Biochemist: The site on this DNA repair protein from Bacteroidota mixes aromatic rings and open backbone with charges of both signs. How does an antibody Fv cover the greasy parts while keeping the polar groups satisfied?

The target sequence is: MDIVWAHFDTSEIDYRESFYALYLNQANKVLGIKKISKCGITSTLVDVRIILQAALLCNATGFIVSHNHPSENLRPSPEDFKMTKKIKDASDLLSIRLLDHLILTSTEHLSFADEGYL

The starting Fv is: VH: QVQLQQSGPRLVRPSQTLSLTCAISGDLDEDEYYEWSWIRQSPSRGLEWLGRTMDTTGWNNDYAVSVKSRITVNPDTSRNQFTLQLNSVTPEDTALYYCARGDLTSPESGGAFDYWGQGTLVTVSS VL: QSALTQPASVSGSPGQSITISCTGTSSNIGKYNRVSWYQQHPDKAPKVLLYEVSKRVSGVSSRFSGSKSGNTASLTISGLQAEDQADYHCSSFAKGNRTVFGGGTKLTVL

Folding the sequences together gives this model.
């Protein structure tokens, strides 16, 4: 959690949706973190190819995705569910495990895995 | 606008399987994500959540510890319904059974059970 | 044995405020903000009043309010009215991807 929060720009966490991927090896050691998108006020654009390209290039066996809600609302949107399913389906085909999807606000977080959504 | 209509037997003998169906009608939003649960009620235990099925990142089922070894909840999307099967029932399974919906992404109900079936009183007796 | 503990009954006179407690553990109420409250009149299915601890469903009177502290959630009904006489149930999300309910509280309006 803290490593993910450290990569969000504190001046932007309340204003813009940003999307990050954290890549891990089989020992759950962090291989890297990549900013996937930086969107305008109303939406985040996510390219699944970029997420999985980075995973392949660093030989990740698993990864965690995260994004922030400027509204401070932790509840996932329908778009969040749809995007998570897309990422999971694609990563399953490549045998790279989507470990979690985290939604962050300035002070709190929600884990898809912990909520039973993943 | 949404209705949950229950059907199934009202009398089941001990050791048999209790099967109930919940039919879903009305205007579901295709872009929403729903949980479909079974909940029962008895004077001695009150409301007891039994299990759910939901399609979030794929169909997932979760069950209460007390019935996990005996329960199955199945979606039937072709008929807009979901079912409860509870195996090896005993008189302690006598209860009023409800099906219920939660809208997981709703800013107006937050996944709480906002629609309930009419209830089916099931008696387990020889 | 209900996973969440509620008092079996509570009573109050019209116009008074009453509070119904719902005590769980650190694996349910203490961990998640997914606490809901339901009102149930005789021979009817439960009807949701509050979700996410304190948020009211549309159409629910502002006389109903909710809170939690630690492992205990509370429903407060102010300005008690005769139609508030019903059973009240709490629920929470729980570790292991489960939902748990309280045993229910019968509210009597005197």
């Amino acid at each position: 959690m803290d490593i993910v929060w450290a990569h969000f720009d504190t001046s932007e966490i309340d204003y813009r949706e940003s999307f990050y991927a954290l890549y891990l090896n089989q020992a759950n050691k962090v291989l890297g973190i990549k900013k996937i998108s930086k969107c305008g006020i109303t939406s985040t654009l996510v390219d699944v190819r970029i997420i999985l390209q980075a995973a392949l290039l660093c030989n990740a066996t698993g990864f965690i995705v995260s994004h922030n809600h400027p509204s401070e609302n932790l509840r996932p949107s329908p778009e969040d569910f749809k995007m998570t399913k897309k990422i999971k389906d694609a990563s399953d085909l490549l045998s790279i495990r989507l470990l979690d999807h985290l939604i962050l606000t300035s002070t709190e977080h929600l884990s898809f895995a912990d909520e039973g959504y993943l | 606008q949404v209705q949950l209509q229950q059907s199934g037997p009202r009398l089941v003998r001990p050791s048999q399987t209790l099967s109930l169906t919940c039919a879903i009608s009305g205007d579901l939003d295709e872009d929403e994500y729903y949980e479909w649960s079974w909940i029962r009620q008895s004077p001695s235990r009150g409301l007891e959540w039994l299990g759910r099925t939901m399609d979030t990142t794929g169909w997932n089922n979760d069950y209460a510890v007390s019935v996990k070894s005996r329960i199955t909840v199945n979606p039937d999307t072709s008929r807009n319904q979901f079912t409860l099967q509870l195996n090896s029932v005993t008189p302690e399974d006598t209860a009023l059974y409800y099906c219920a919906r939660g809208d997981l992404t709703s800013p107006e109900s937050g996944g709480a059970f906002d629609y309930w079936g009419q209830g089916t009183l099931v008696t387990v007796s020889s | 044995q209900s996973a969440l503990t509620q008092p079996a009954s509570v009573s109050g006179s019209p116009g008074q405020s009453i509070t119904i407690s719902c005590t769980g553990t650190s694996s349910n109420i203490g961990k998640y903000n997914r606490v809901s409250w339901y009102q149930q009149h005789p021979d009817k299915a439960p009807k949701v009043l509050l979700y996410e601890v304190s948020k009211r469903v549309s159409g629910v009177s502002s006389r109903f309010s909710g809170s939690k502290s630690g492992n205990t959630a509370s429903l407060t009904i102010s300005g008690l009215q005769a139609e508030d006489q019903a059973d009240y149930h709490c629920s929470s999300f729980a570790k292991g991807n489960r939902t748990v309910f309280g045993g229910g509280t019968k509210l009597t309006v005197l």

Structural biologist: Bear in mind that every structure and outcome here comes from computation, with nothing measured at the bench. Numbering runs sequentially along each chain rather than by an antibody scheme, and binder residues always carry the label heavy or light.

At the start, the heavy loops lie against target P78, F81, T84, K85, Y117 and L118. The light chain supplies salt bridges, from light R34 to target E115 and from light E52 to target R75. Each mutant is compared with the incumbent, the best design so far.

Biochemist: What does heavy N60V, in CDR-H2, do?

Structural biologist: It ranks better and becomes the incumbent. The asparagine only grazes target G116 and Y117, and the valine only grazes G116, so the local contacts explain little. Elsewhere, light Y32 and light R34 gain hydrogen bonds to the backbone of target D114 and E115 respectively, while light N97 loses its bond to target G116. The benefit may be indirect.

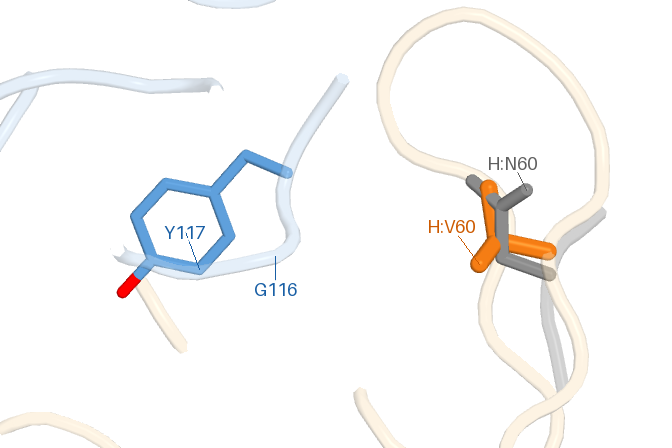
Heavy N60V near target G116 and Y117, with the old side chain gray, the new one orange and target residues blue. Each close-up shows one of several predicted models, with close polar atoms joined by dashes; only those that persist from model to model count as bonds in the text.

Biochemist: And heavy P107Q, in CDR-H3?

Structural biologist: That mutant ranks far worse. The proline hardly reaches target R75, yet with glutamine the complex cannot be modelled with confidence. Proline restricts the backbone, so it may hold this loop in a useful shape.

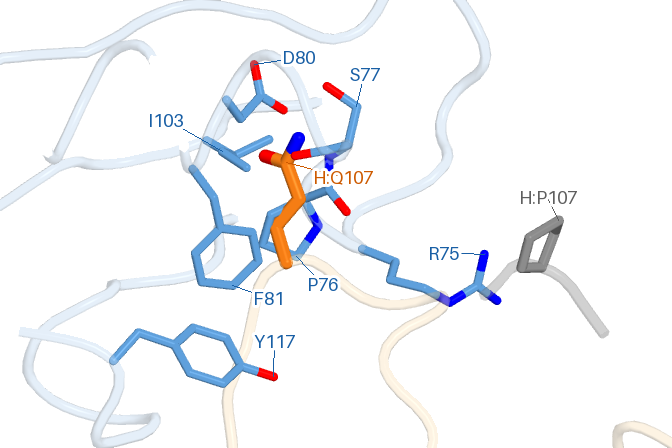
Heavy P107Q, with nearby target residues including R75, P76, S77 and F81.

Biochemist: How does light N97W fare in CDR-L3?

Structural biologist: It is expected to reduce affinity sharply. The asparagine rests against target G116, whereas the tryptophan mutant has no reliable placement. An indole may simply be too bulky beside that stretch of target backbone.

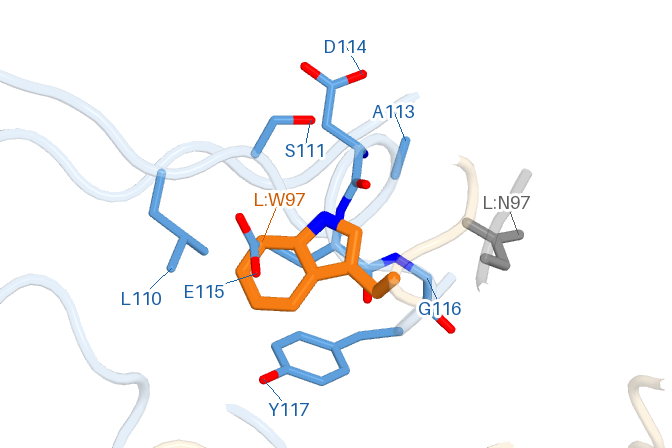
Light N97W beside target residues including D114, E115, G116 and Y117.

Biochemist: What about light N97E at the same position?

Structural biologist: This one ranks higher and is carried forward. Glutamate gives up the contact with target G116 and finds no lasting partner. However, heavy R52 gains a hydrogen bond to the backbone of target E115, heavy M54 meets target Y117, and heavy V60 meets target L118. Heavy Y33, light Y32 and light R34 lose hydrogen bonds to the target backbone. I infer that the interface settles more favorably around CDR-H2.

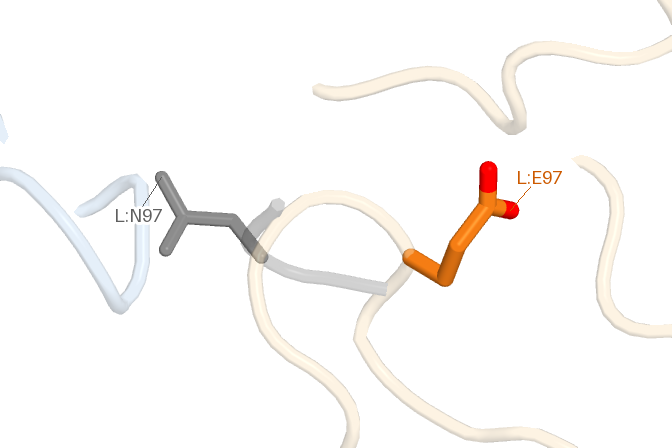
Close-up of the light N97E swap.

Biochemist: In CDR-H3, what happens with heavy T105W?

Structural biologist: The mutant ranks far lower. Threonine nestles against target S77, P78 and F81, and with tryptophan no trustworthy arrangement emerges. The space at the start of that target helix probably cannot take a large ring.

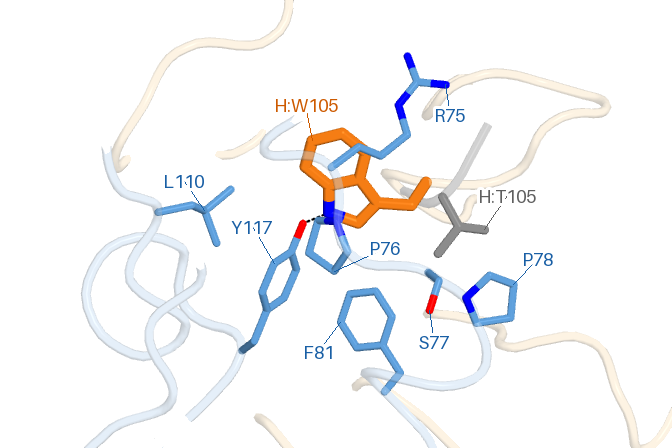
Heavy T105W among target residues including S77, P78 and F81.

Biochemist: Light G96T adds a side chain in CDR-L3. What follows?

Structural biologist: It ranks about level, so glycine stays. A faint contact with target D114 disappears, and threonine makes no consistent replacement. Light R98 gains a hydrogen bond to the backbone of target D114 while heavy V60 leaves target L118, changes that may offset each other.

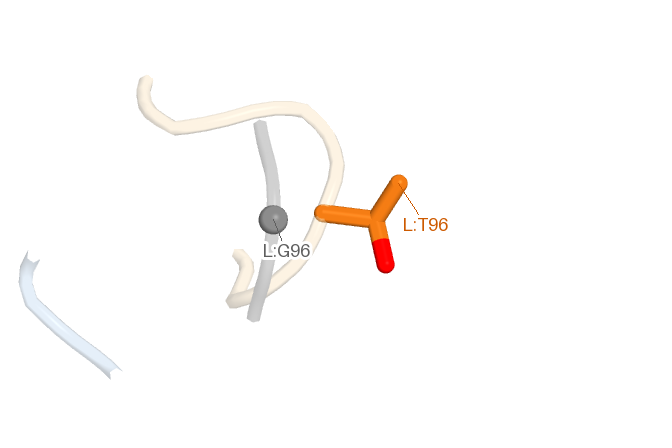
Close-up of the light G96T swap.

Biochemist: How about heavy T56Y, in CDR-H2?

Structural biologist: It ranks worse. Threonine lies against target F81 and Y117 and hydrogen-bonds to the Y117 backbone. Tyrosine still touches both rings and reaches target K85, but bonds to the backbone of F81 and K85 instead. Next door, heavy T57 loses target T84, L118 and its own bond to Y117. Those losses seem to outweigh the gains, which include a salt bridge from heavy D31 to target K82.

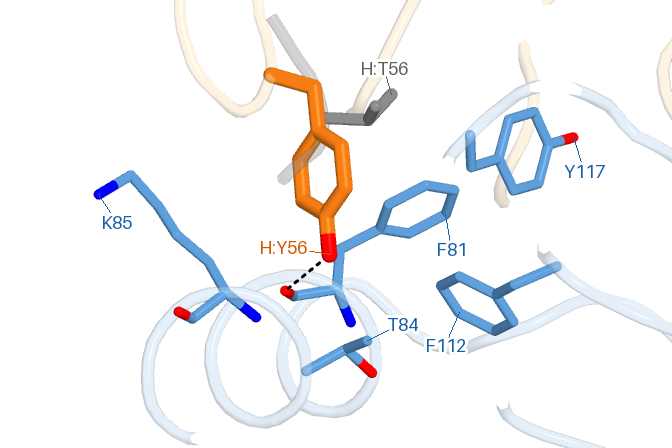
Heavy T56Y with target F81, T84, K85, F112 and Y117.

Biochemist: And with tryptophan there, heavy T56W?

Structural biologist: That ranks far worse than the incumbent. The indole spreads across target F81, T84, K85, Y117 and L118, but threonine's hydrogen bond to the backbone goes unreplaced, and heavy T57 suffers the same losses as with tyrosine. Both aromatics appear to win their contacts at a well-placed neighbor's expense.

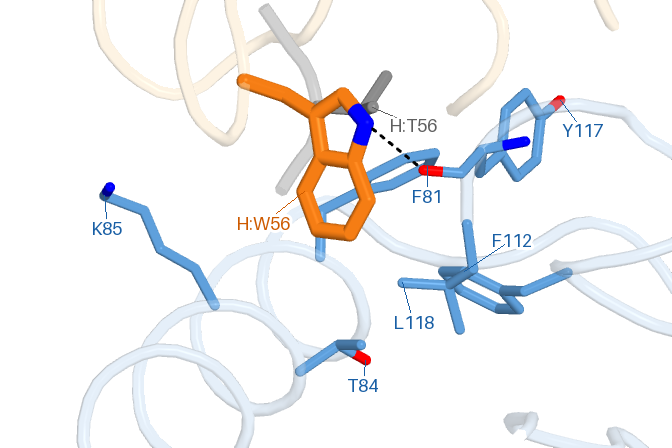
Heavy T56W with target F81, T84, K85, F112, Y117 and L118.

Biochemist: Heavy D31N removes a charge from CDR-H1. Where does it rank?

Structural biologist: About the same, and it is not kept. Either side chain merely brushes target P78 and K82, which suggests that this charge contributes little in the incumbent.

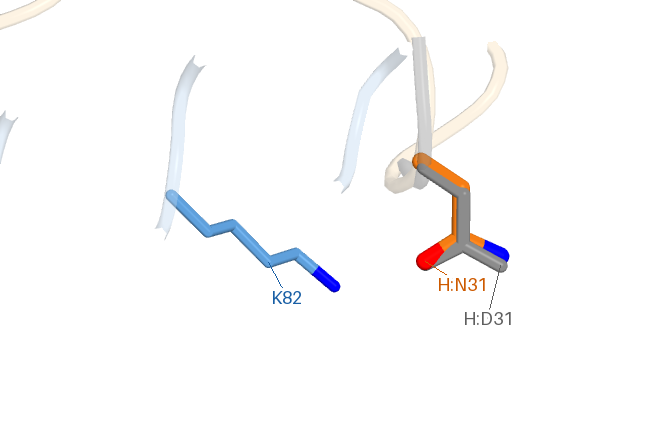
Heavy D31N next to target K82.

Biochemist: What is predicted for heavy R52S, in CDR-H2?

Structural biologist: The swap is expected to reduce affinity greatly. Arginine donates a hydrogen bond to the backbone of target E115, and the serine mutant yields no dependable complex. Serine can donate too, but is probably too short to span the gap.

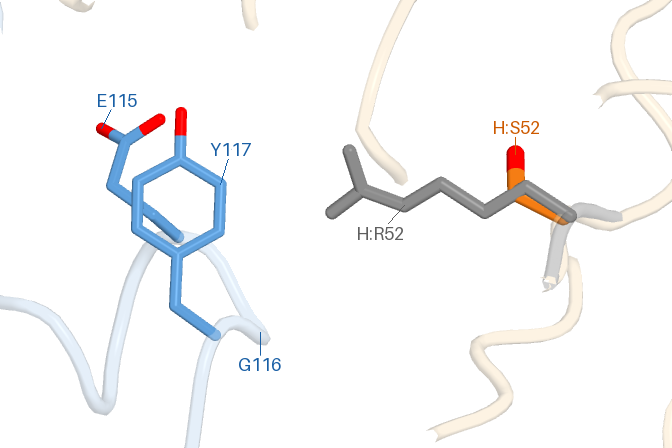
Heavy R52S with target E115, G116 and Y117.

Biochemist: Back in CDR-H3, what about heavy T105E?

Structural biologist: It ranks far lower. Threonine's fit against target S77, P78 and F81 gives way to an uncertain placement. Glutamate, like tryptophan, is larger than threonine, and it would also bring a charge up to a mostly nonpolar patch.

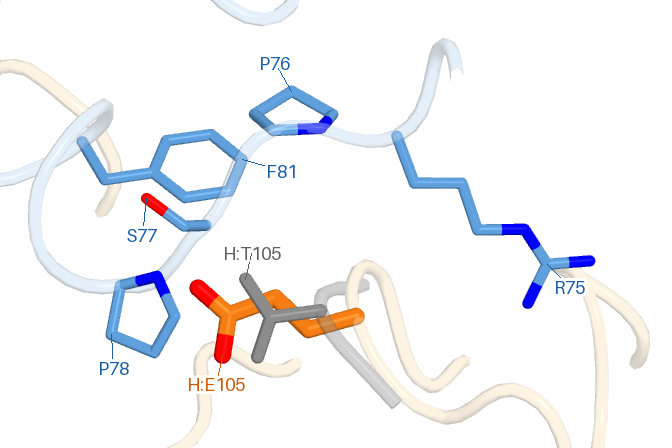
Heavy T105E with target R75, P76, S77, P78 and F81.

Biochemist: And heavy R52I, which trades charge for a branched hydrocarbon?

Structural biologist: This mutant also ranks far worse, with no convincing model of the complex. Isoleucine's side chain cannot replace the hydrogen bond to target E115. Taken with serine, that suggests the position needs both reach and a donor.

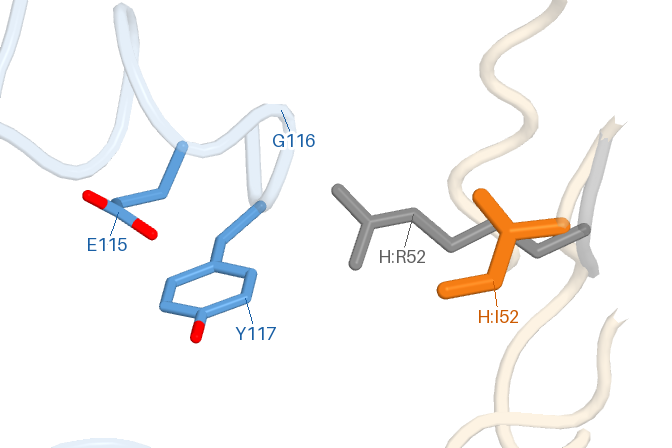
Heavy R52I with target E115, G116 and Y117.

Biochemist: What does heavy V60K do in CDR-H2?

Structural biologist: It is expected to enhance affinity, and this mutant takes over as the incumbent. Lysine keeps valine's contact with target L118, plausibly through its hydrocarbon stem, although its charge sits near target K88. Light N33 gains a hydrogen bond to target E108.

Target R75 also changes partners, bonding to the backbone of heavy L104 instead of heavy S106. It loses its salt bridge with light E52 and now has light R34, rather than light K55, as a like-charged neighbor. With such mixed changes, the contacts give no clear cause for the gain.

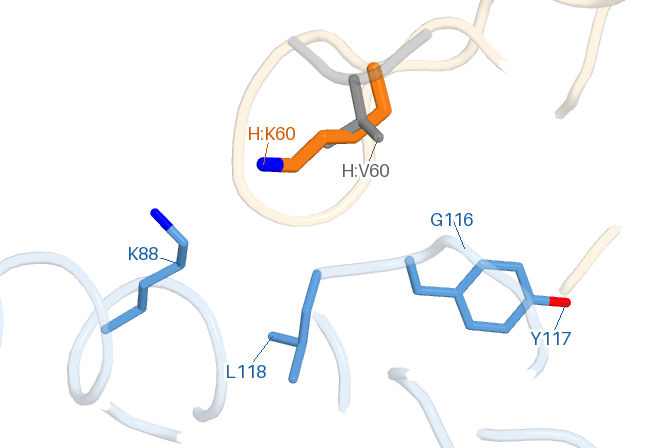
Heavy V60K with target K88, G116, Y117 and L118.

Biochemist: How does light R98K, in CDR-L3, compare?

Structural biologist: Its rank is essentially unchanged, so arginine remains. Arginine has no persistent contact with the target, while lysine hydrogen-bonds to the backbone of target D114. Such a bond may do little more than replace one made with water.

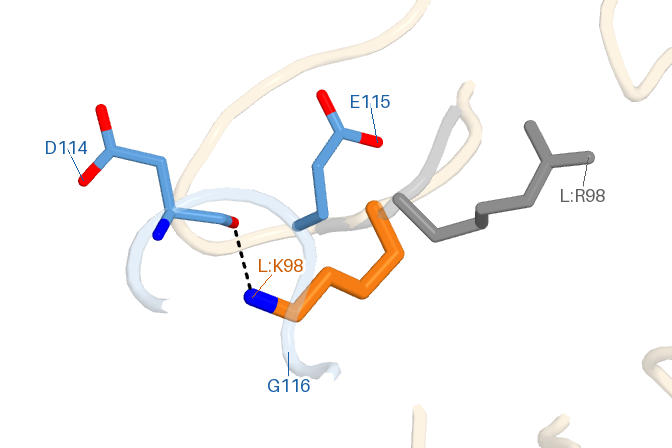
Light R98K with target D114, E115 and G116.

Biochemist: What comes of heavy L104F, in CDR-H3?

Structural biologist: It ranks far lower. Leucine sits against target F81 and Y117 while its backbone bonds to target R75. Phenylalanine still meets both rings, but that bond disappears and the Fv shifts. Heavy Y33 slides from target P78 to T84 and K85, heavy R52 lets go of target E115, and heavy M54 leaves target Y117. The rigid ring apparently fits only by moving the wider interface.

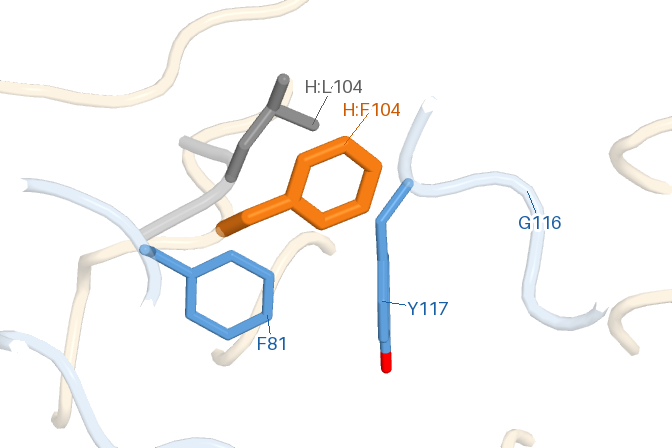
Heavy L104F with target F81, G116 and Y117.

Biochemist: And heavy T57R, in CDR-H2?

Structural biologist: That swap is expected to reduce affinity by a wide margin. Threonine contacts target T84, K85 and L118 and hydrogen-bonds to the Y117 backbone, whereas arginine only skims K85. Heavy T56 also loses its hold on target F81 and Y117, and new contacts from heavy R52, heavy M54 and heavy W59 evidently fail to compensate. A long cation probably suits neither the tight space nor the nearby lysine.

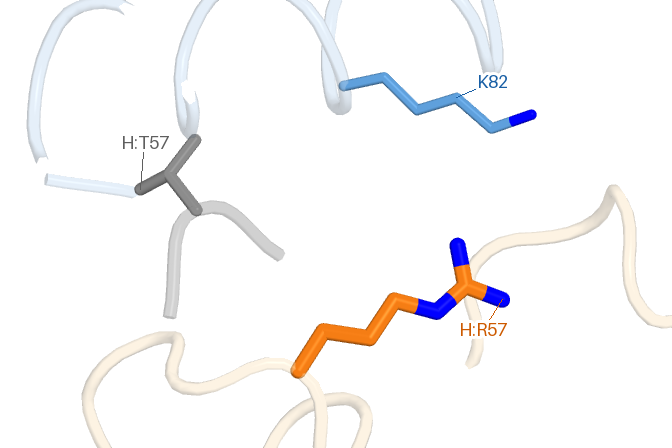
Heavy T57R with target K82.

Biochemist: What about heavy D103N, in CDR-H3?

Structural biologist: It ranks roughly even, and the incumbent stands. Neither aspartate nor asparagine keeps a contact with the target, so there seems to be little for this swap to alter.

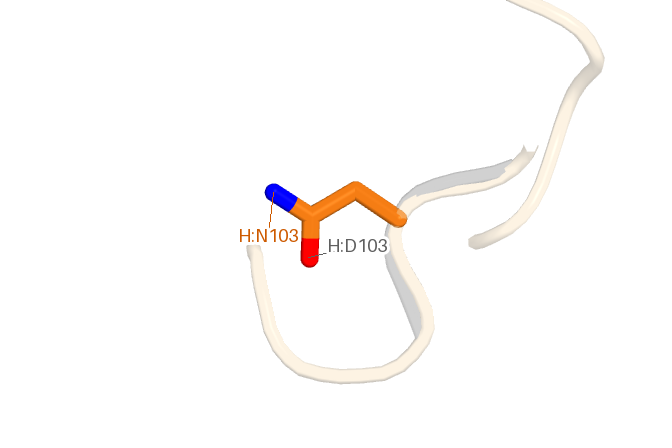
Close-up of the heavy D103N swap.

Biochemist: Which design ranks highest overall?

Structural biologist: The one carrying light N97E and heavy N60K, the latter reached by way of valine. It ranks far better than the start, and its interface is predicted with confidence.

Its sequence is: VH: QVQLQQSGPRLVRPSQTLSLTCAISGDLDEDEYYEWSWIRQSPSRGLEWLGRTMDTTGWKNDYAVSVKSRITVNPDTSRNQFTLQLNSVTPEDTALYYCARGDLTSPESGGAFDYWGQGTLVTVSS VL: QSALTQPASVSGSPGQSITISCTGTSSNIGKYNRVSWYQQHPDKAPKVLLYEVSKRVSGVSSRFSGSKSGNTASLTISGLQAEDQADYHCSSFAKGERTVFGGGTKLTVL

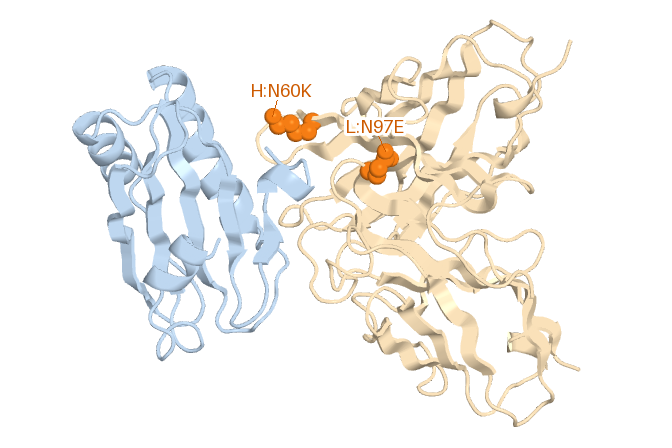
The whole final complex, with the target pale blue, the binder pale orange and side chains that differ from the start as orange spheres.

Biochemist: So what does this target want from a binder?

Structural biologist: The predictions favor a close fit around target F81 and Y117, together with hydrogen bonds to the neighboring backbone. Heavy T56 and heavy T57 provide both with small hydroxyl-bearing side chains. Heavy 105 likewise favors compact threonine, heavy 104 aliphatic leucine, and heavy 52 a long donor such as arginine, reaching the backbone of target E115. Proline is preferred at heavy 107, perhaps for loop shape.

Around that core, lysine ranks best of the residues compared at heavy 60, and glutamate at light 97, though both may act indirectly. The light chain meets the target's acidic residues: light R34 pairs with E115, light K95 pairs with D114, and light N33 hydrogen-bonds to E108. Heavy Y33, heavy M54 and light F93 add packing. No swap tests those pairings or that added packing directly.

The predictions argue against aromatic bulk at heavy 56, heavy 104, heavy 105 or light 97, against long charged side chains at heavy 57 or heavy 105, and against shortening heavy R52. On this surface, a larger side chain can touch more of the target and still rank lower when its neighbors lose their hold.